How can a small protein grip a surface where greasy and aromatic side chains lie among charged ones? It must cover the nonpolar patches without burying a charge that has no partner. The surface here belongs to a DUF1045 domain-containing protein from Hyphomicrobiales, and the binder is an 85-residue helical miniprotein. All structures and shifts in binding below are computed, not measured.

Target: MDCRYAIYFVPPPDSVLYRFGASVLGYDSHRGESLDFPDGVPAGWPEIVREPQVYGFHATLKAPFRLADGYRESDLLEAFAAGLPGQTAVQGGLLAIRPIGSFVAMTPTVPDTPVNALAATCVRAFDRFRAPLSDDERAKRLQAPLTPAQRAHLEQWGYPYVFDAFRFHMTLTGSVDADRHAEALAYLTGAFAQLPDAQTLCIDRISLLRQDGKGQRFSVLATTVLKA

Starting binder: SLYKIMKRYFGKAGFQKLLKLFMGGKVPENDEEFQEFLKKIEEYMEEHEDNPDDPEGYIIEMAFQQFMEEMDDYYWDEEEFESSR

This is the structural model for those sequences.
């Protein structure tokens, strides 16, 4: 009832990309532990990352959902352990630090069709475990501007930003005011540019995460490594 | 309100850009003008769907995706908060 689950790409815990993103957010979702921030973070950094820290460093493949009636967590874990037969690791393109409204995120520099296809596979493979939206949940989501395709996705899949509306990204900050946004963007861009071999996206795994309840951070329950 | 939420997630500069693009720089003053604003955003997104060479359209879509992600948490918190009363 209180738990939510998600299918995310969480980079390997020993990768340069993961260590960067996790330390920036101050949280290691693989271990469920807080991390020290990197040297030189802007003032007020804990507040800047508080909201995205809940999710950990990740890219969404299937958005958080409540478990459908008739399923237990063990059913979801068993299905997840079976993985995605036939799905291979996806070699993506270059990543860049980008301002997104009042946020800062890491995004591909160009659209990546194989990445989008992987997300679509996750949505389809695990849709049966998703509880239907309540009327209140549905009404609140319909307040956002949605294209006809996005509204159809909301009705069928419980979330509008899937398939043709899916946009890969890995969030690094919450909403910040203009002065702090510019400082955060400059810091993250500089720090990311200094990393060895972290700028190319490779989606070699998917992870199942759980949020135990309100105010709790998501943590990794299981990981399925995709074949090369 | 949705207006205040949009201003938060697009930031001051981003929200001003949306106003310039769709409302001639004017803040919507009533529900009808606000619905017109939302409709123009929706039409723009539909015209620029899957167009990576349109940096404004891409930013708009990503910002609404971030907004939706936080709104999921907001609904979770509101639902639990209301039920605890």
């Amino acid at each position: 009832m209180d738990c939510r689950y998600a299918i995310y790409f969480v980079p390997p815990p020993d990768s340069v990309l993961y260590r960067f993103g996790a330390s920036v957010l101050g949280y290691d979702s693989h271990r469920g532990e807080s991390l020290d921030f990197p040297d030189g973070v802007p003032a007020g950094w804990p507040e800047i990352v508080r909201e995205p820290q809940v999710y950990g460093f990740h890219a969404t493949l299937k958005a958080p959902f409540r478990l459908a009636d008739g399923y237990r967590e063990s059913d979801l874990l068993e299905a997840f352990a079976a993985g995605l037969p036939g799905q291979t690791a996806v070699q993506g393109g270059l990543l860049a630090i980008r301002p997104i409204g009042s946020f800062v995120a890491m995004t591909p520099t160009v659209p990546d069709t194989p990445v989008n296809a992987l997300a679509a596979t996750c949505v389809r493979a695990f849709d049966r475990f998703r509880a239907p939206l309540s009327d209140d949940e549905r009404a609140k989501r319909l307040q956002a501007p949605l294209t006809p395709a996005q509204r159809a996705h909301l009705e069928q899949w419980g979330y509008p930003y899937v398939f043709d509306a899916f946009r890969f990204h890995m969030t690094l900050t919450g909403s910040v005011d203009a002065d702090r946004h510019a400082e955060a963007l400059a810091y993250l861009t500089g720090a990311f540019a200094q990393l060895p071999d972290a700028q190319t996206l490779c989606i070699d795994r998917i992870s199942l995460l759980r949020q135990d309840g309100k105010g709790q951070r998501f943590s990794v329950l299981a990981t399925t490594v995709l074949k090369a | 309100s949705l207006y205040k939420i949009m201003k938060r997630y697009f930031g001051k500069a981003g929200f001003q850009k949306l106003l310039k693009l769709f409302m001639g720089g004017k803040v919507p003053e009533n529900d009808e003008e606000f619905q017109e604003f939302l409709k123009k955003i929706e039409e723009y997104m539909e015209e620029h769907e899957d167009n990576p060479d349109d940096p404004e359209g891409y930013i708009i879509e990503m910002a609404f995706q971030q907004f939706m992600e936080e709104m999921d948490d907001y609904y979770w918190d509101e639902e639990e908060f209301e039920s605890s009363r």

Each mutant is made from, and compared with, the best design so far, called the template.

Problem. Binder Pro52 rests on target Pro111, binder Glu61 pairs with target Arg167, and binder Glu70 lies near the target's like-charged Glu51. Does P52Y+E61M+E70K weaken the predicted hold?

Solution. No, the predicted hold becomes much firmer, and this mutant becomes the template. Tyr52 and Met61 lie against the same partners, while Lys70 meets target Tyr55. Relieved repulsion and added nonpolar surface probably outweigh the lost salt bridge, though their shares are unknown.

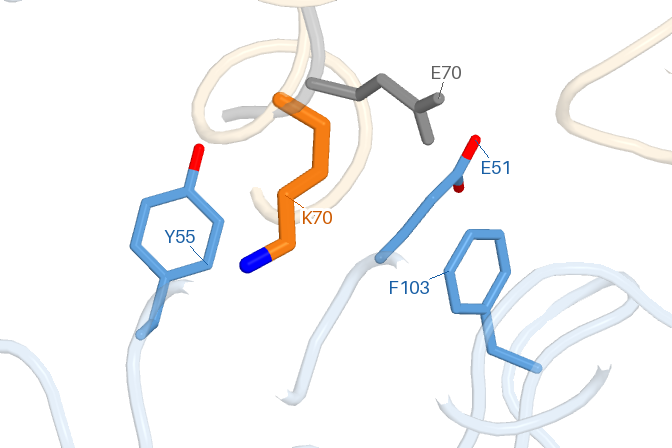
E70K beside target Glu51, Tyr55 and Phe103, with the old side chain gray, the new one orange and the target blue. The close-ups each come from a single predicted structure, whose polar contacts are dashed; the text goes by what most predictions agree on, which may be fewer bonds.

Problem. Binder Tyr9 touches target Phe103 and Ser175; binder Met68 sits among target Arg141, Tyr159, Pro160 and Tyr161. Tell me if Y9H+M68F compromises modelled binding.

Solution. It strengthens modelled binding, so both changes are kept. His9 stays on Phe103, and Phe68 additionally reaches target Ala144 and Leu146. The broad ring may fill this largely nonpolar pocket better, although His9 could contribute.

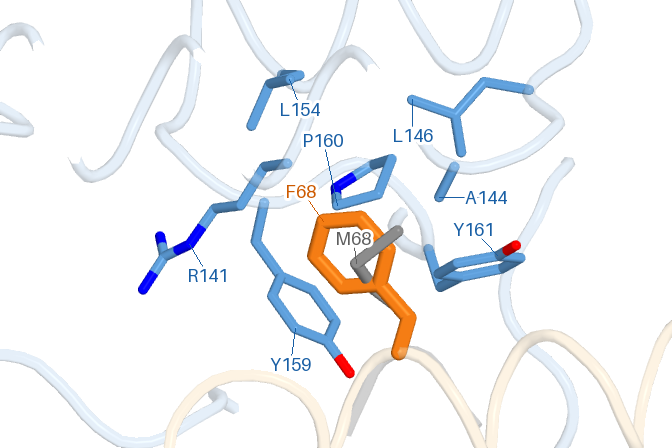
M68F among target Arg141, Ala144, Leu146, Tyr159, Pro160 and Tyr161.

Problem. Binder Met61 grazes target Gln150, Tyr161 and Arg167; binder Met62 lies on target Ile100, Thr107, Arg167 and His169. Is M61Y+M62K a help, a hindrance or neither?

Solution. A large predicted hindrance, and the template stays. No reliable placement emerges. Lysine would plausibly bring positive charge into a greasy spot beside Arg167, but the tyrosine might also crowd its neighbours.

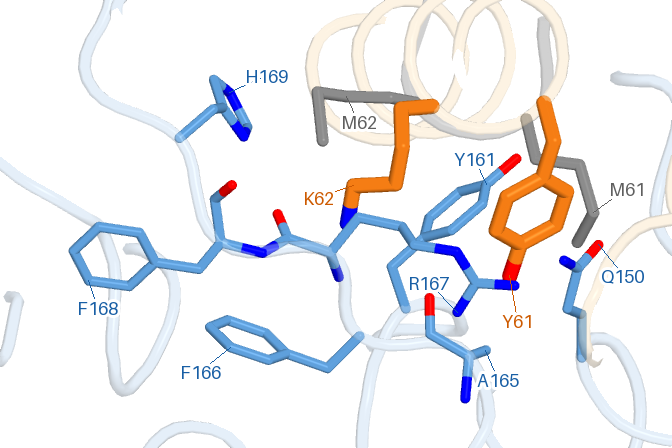
M61Y+M62K, laid onto the template's pose, near target Tyr161, Arg167 and His169.

Problem. Binder Phe68 occupies the pocket by target Tyr161, and binder Tyr74 just brushes target Glu51. Does F68L+Y74F loosen the computed grip?

Solution. Yes, the computed grip is greatly reduced, so neither change is kept. Leu68 no longer reaches target Ala144, Leu146 or Tyr159, Phe74 finds no lasting partner, and binder Arg8 loses its salt bridge to Glu51. These losses cannot be pinned on either change alone.

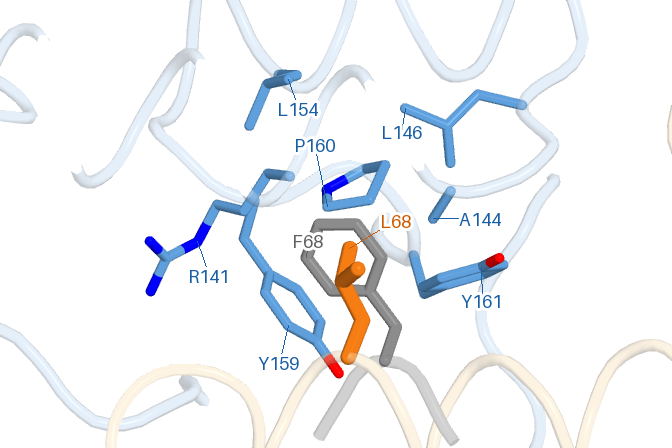
F68L with target Arg141, Ala144, Leu146, Tyr159, Pro160 and Tyr161.

Problem. Binder Leu2 touches target Gln143 and Ala144, and binder Phe10 hydrogen-bonds through backbone with target Ser102. Binder Glu42 rests on target Pro145 and Leu146 and pairs with Arg151. Tell me if L2N+F10Y+E42Q compromises predicted binding.

Solution. Yes, predicted binding is badly compromised, and the template stands. The complex has no dependable pose. Added polarity at positions 2 and 10 could disturb packing, but there are no new contacts to test that idea.

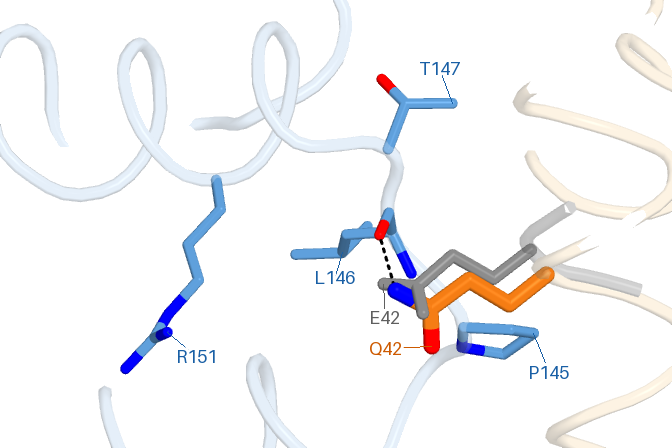
E42Q near target Pro145, Leu146, Thr147 and Arg151.

Problem. Binder Tyr52, Phe64 and Phe68 cover target Pro111, Pro145 and the Tyr161 pocket, respectively. Binder Asp73 bonds with target Arg4 and Tyr55. What is your verdict on Y52L+F64H+F68Y+D73G?

Solution. A severe hindrance in the prediction, which leaves the placement uncertain; the mutant is dropped. Polar groups enter nonpolar patches, while glycine removes a charged partner and tends to destabilize helices. Any of these might be responsible.

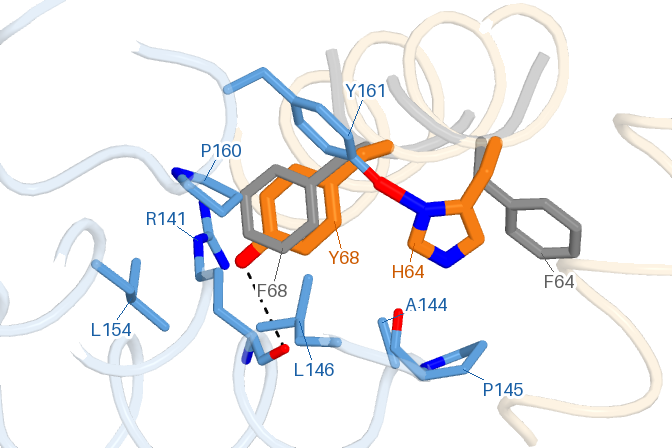
F64H+F68Y near target Arg141, Pro145, Leu146 and Tyr161.

Problem. Binder Gly11 skims target Ser175, and binder Tyr58 leans on target Arg167. Binder Glu69 grazes target Tyr55, Thr60, Tyr159 and His169, while binder Glu79 pairs with target Lys140 near Asp136. Does G11P+Y58A+E69I+E79D reduce the expected hold?

Solution. Yes, the expected hold falls sharply, and the template remains. The model settles on no trustworthy arrangement. Proline may strain the binder's loop, and alanine cannot cover an arginine as tyrosine does, but neither effect is isolated.

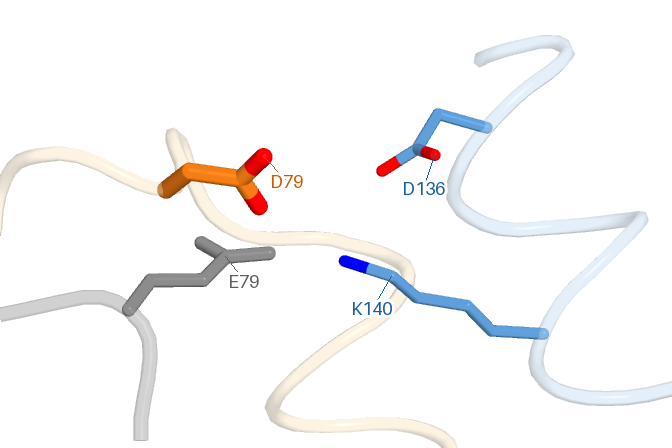
E79D, laid onto the template's pose, beside target Asp136 and Lys140.

Problem. Binder Glu42 pairs with target Arg151, and binder Ile59 touches target Ile100. Tell me if E42M+I59T compromises computed binding.

Solution. No, computed binding is essentially intact, though without a gain the template stays. Met42 lies along target Pro145, Leu146 and Thr147, and Thr59 still meets Ile100. The salt bridge seems dispensable here, perhaps because packing replaces it.

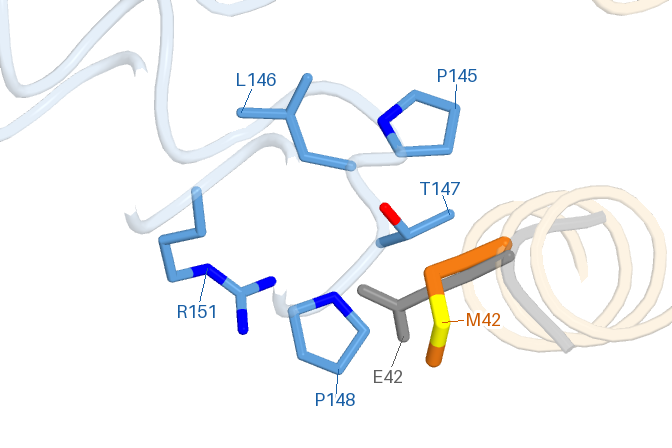
E42M with target Pro145, Leu146, Thr147 and Arg151.

Problem. Binder Ala13 touches target Ala178, and binder Tyr75 lies on target Lys140. Is A13T+Y75F a help, a hindrance or neither?

Solution. Neither, really, by prediction, so the template is unchanged. Both new residues keep the old partners. The ring at 75, rather than its hydroxyl, probably supplies the contact with the lysine.

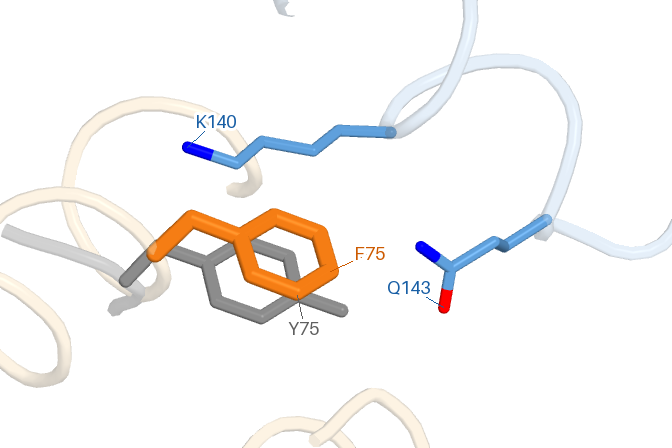
Y75F beside target Lys140 and Gln143.

Problem. Binder Ile41 sits against target Pro145, and binder Phe68 spans the pocket from target Arg141 to Tyr161. Does I41Y+F68I weaken the modelled hold?

Solution. Yes, the modelled hold is far weaker, and the mutant is set aside. It has no convincing pose. Tyrosine may be too bulky beside Pro145, or branched isoleucine may fit the pocket poorly.

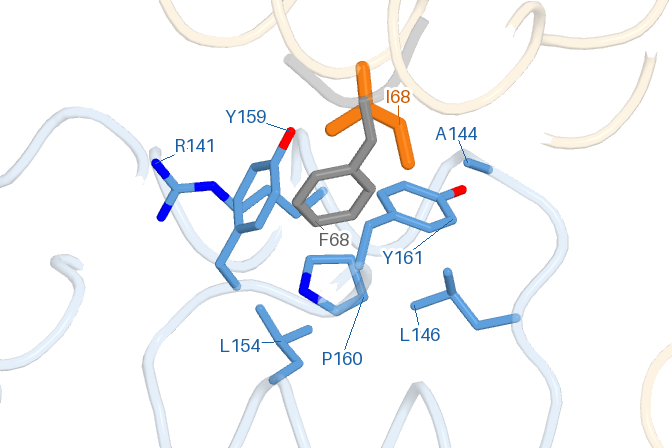
F68I among target Arg141, Ala144, Leu146, Tyr159, Pro160 and Tyr161.

Problem. Binder Glu42 pairs with target Arg151, binder Phe64 covers target Pro145, and binder Gln66 hydrogen-bonds to target Thr171. Tell me if E42K+F64V+Q66W compromises predicted binding.

Solution. Yes, predicted binding suffers heavily, and the template is retained. The binder shifts: Lys42 faces the like-charged Arg151, Val64 scarcely reaches Pro145, and Trp66 lies on target Ile100, Ala105, Thr107 and His169, hydrogen-bonding to the last. Repulsion, lost packing and displacement are all plausible causes.

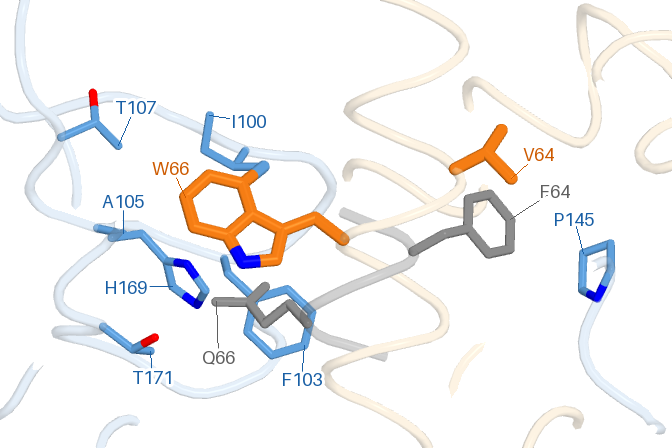
F64V+Q66W with target Ile100, Ala105, Thr107, Pro145, His169 and Thr171.

Problem. Binder Met62 touches target Ile100, Thr107, Arg167 and His169, while binder Gln66 bonds to target Thr171. What is your verdict on M62I+Q66E?

Solution. A predicted help, giving a new template. Ile62 keeps its partners except Thr107. Glu66 hydrogen-bonds to both His169 and Thr171 and touches target Phe103. A snugger fit along these target strands may explain the gain, though neither change is tested alone.

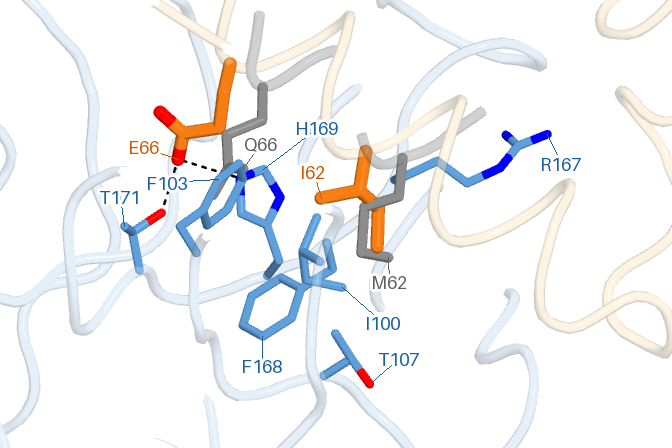
M62I+Q66E against target Ile100, Phe103, Thr107, Arg167, His169 and Thr171.

Problem. Binder Pro55 has no regular partner, and binder Ala63 grazes target Ile100 and Phe103. Binder Lys70 rests on target Tyr55, and binder Glu79 pairs with target Lys140. Does P55E+A63Q+K70Y+E79G reduce the computed hold?

Solution. No, the computed hold becomes firmer, and all these changes enter the template. Glu55 forms a salt bridge with target Arg98, Gln63 leans on Ile100, and Tyr70 lies on target Glu51, which now hydrogen-bonds with binder His9. Together these probably outweigh the pairing that Gly79 gives up.

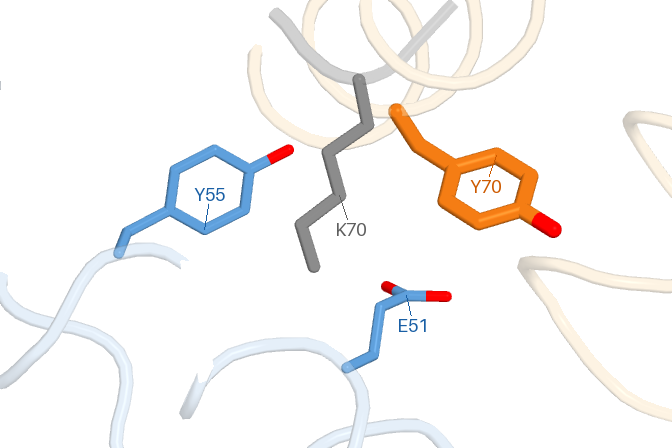
K70Y beside target Glu51 and Tyr55.

Problem. Binder Glu66 hydrogen-bonds to target His169 and Thr171, and binder Phe68 fills the pocket by target Tyr161. Tell me if E66D+F68L compromises modelled binding.

Solution. No, modelled binding is about level, and the template stays. Asp66 preserves the hydrogen bonds. Leu68 loses target Ala144 and Leu146 but holds Arg141, Tyr159, Pro160 and Tyr161. Leucine can evidently serve here, so the earlier drop with F68L+Y74F may reflect Y74F or that earlier template.

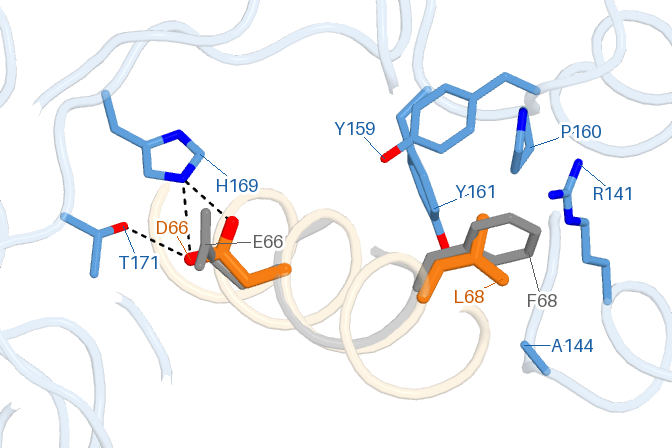
E66D+F68L with target Arg141, Tyr159, Pro160, Tyr161, His169 and Thr171.

Problem. Binder Glu66 bonds to target His169 and Thr171, while binder Phe81 has no consistent partner. Is E66Y+F81L a help, a hindrance or neither?

Solution. Neither, as predicted binding hardly moves; the template stands. Tyr66 hydrogen-bonds to target Glu51 and touches Phe103 and Thr171, and Leu81 brushes target Lys214. One set of contacts apparently substitutes for another, so position 66 need not be acidic.

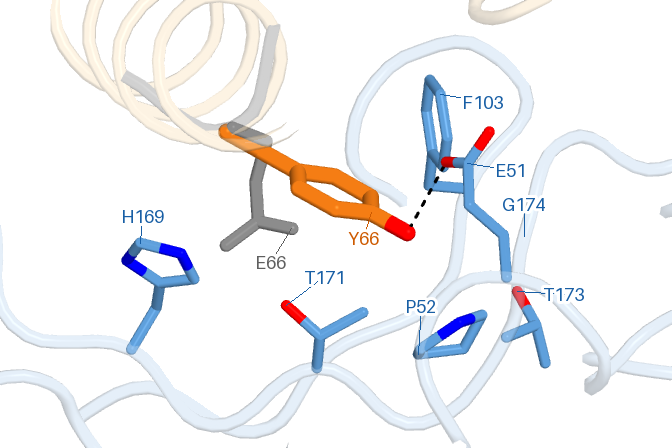
E66Y among target Glu51, Phe103, His169 and Thr171.

Problem. Binder Gln65 lies on target Tyr161 and His169 and hydrogen-bonds to the backbone of Arg167. Binder Trp76 covers target Asp2, Cys3, Arg4 and Arg66. Does Q65Y+W76Q weaken the predicted hold?

Solution. Yes, the predicted hold is much reduced, and neither change is kept. Tyr65 adds contact with target Tyr159 but lacks the backbone bond, while Gln76 only skims target Lys214. Binder His9 also leaves target Glu51 and Phe103. The lost bond, the lost tryptophan surface or both are likely to blame.

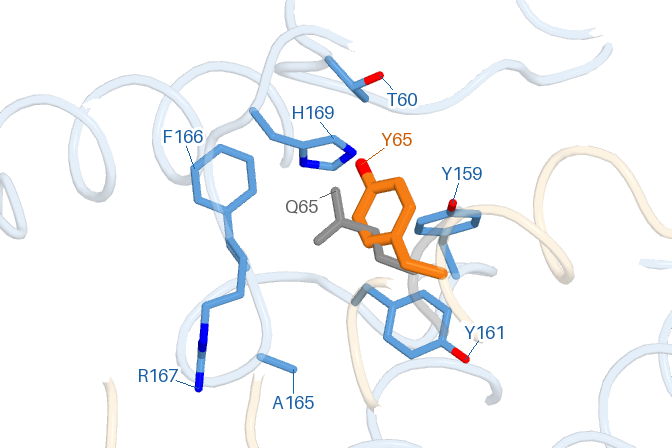
Q65Y near target Tyr159, Tyr161, Arg167 and His169.

The best design overall is the template reached with P55E+A63Q+K70Y+E79G. Its modelled interface is confident, and it is predicted to bind far better than the starting binder.

Final binder: SLYKIMKRHFGKAGFQKLLKLFMGGKVPENDEEFQEFLKKIEEYMEEHEDNYDDEEGYIIMIQFQEFFEYMDDYYWDEGEFESSR

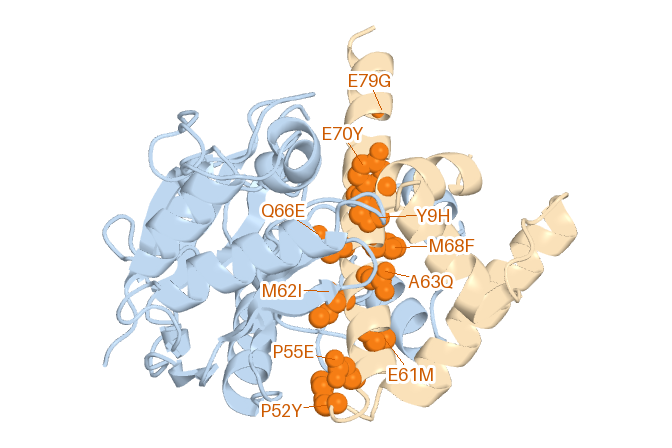
The final complex, with the target pale blue, the binder pale orange and side chains that differ from the start as orange spheres.

The predictions favor an interface carried mainly by the binder's fourth helix, although these preferences all come from combined changes. They favor nonpolar side chains at binder 61 and 62, against target Arg167 and Ile100, and phenylalanine or, in one setting, leucine at 68 in the Tyr161 pocket. Binder Ile41 and Phe64 over target Pro145, Tyr58 on target Arg167 and Trp76 by target Arg4 appear worth keeping.

For polar contacts, the predictions favor binder Gln65 reaching the backbone of target Arg167, and a hydrogen-bonding residue at 66, where glutamate, aspartate and tyrosine all serve. Acids at binder 55, 72 and 73 complement target Arg98, Arg141 and Arg4, while binder His9 and Tyr70 suit target Glu51. The salt bridges from binder 42 and 79 seem expendable. The predictions disfavor designs with an acid facing target Glu51, lysine beside target Arg151 or Arg167, or smaller or more polar replacements for binder Phe64 and Trp76.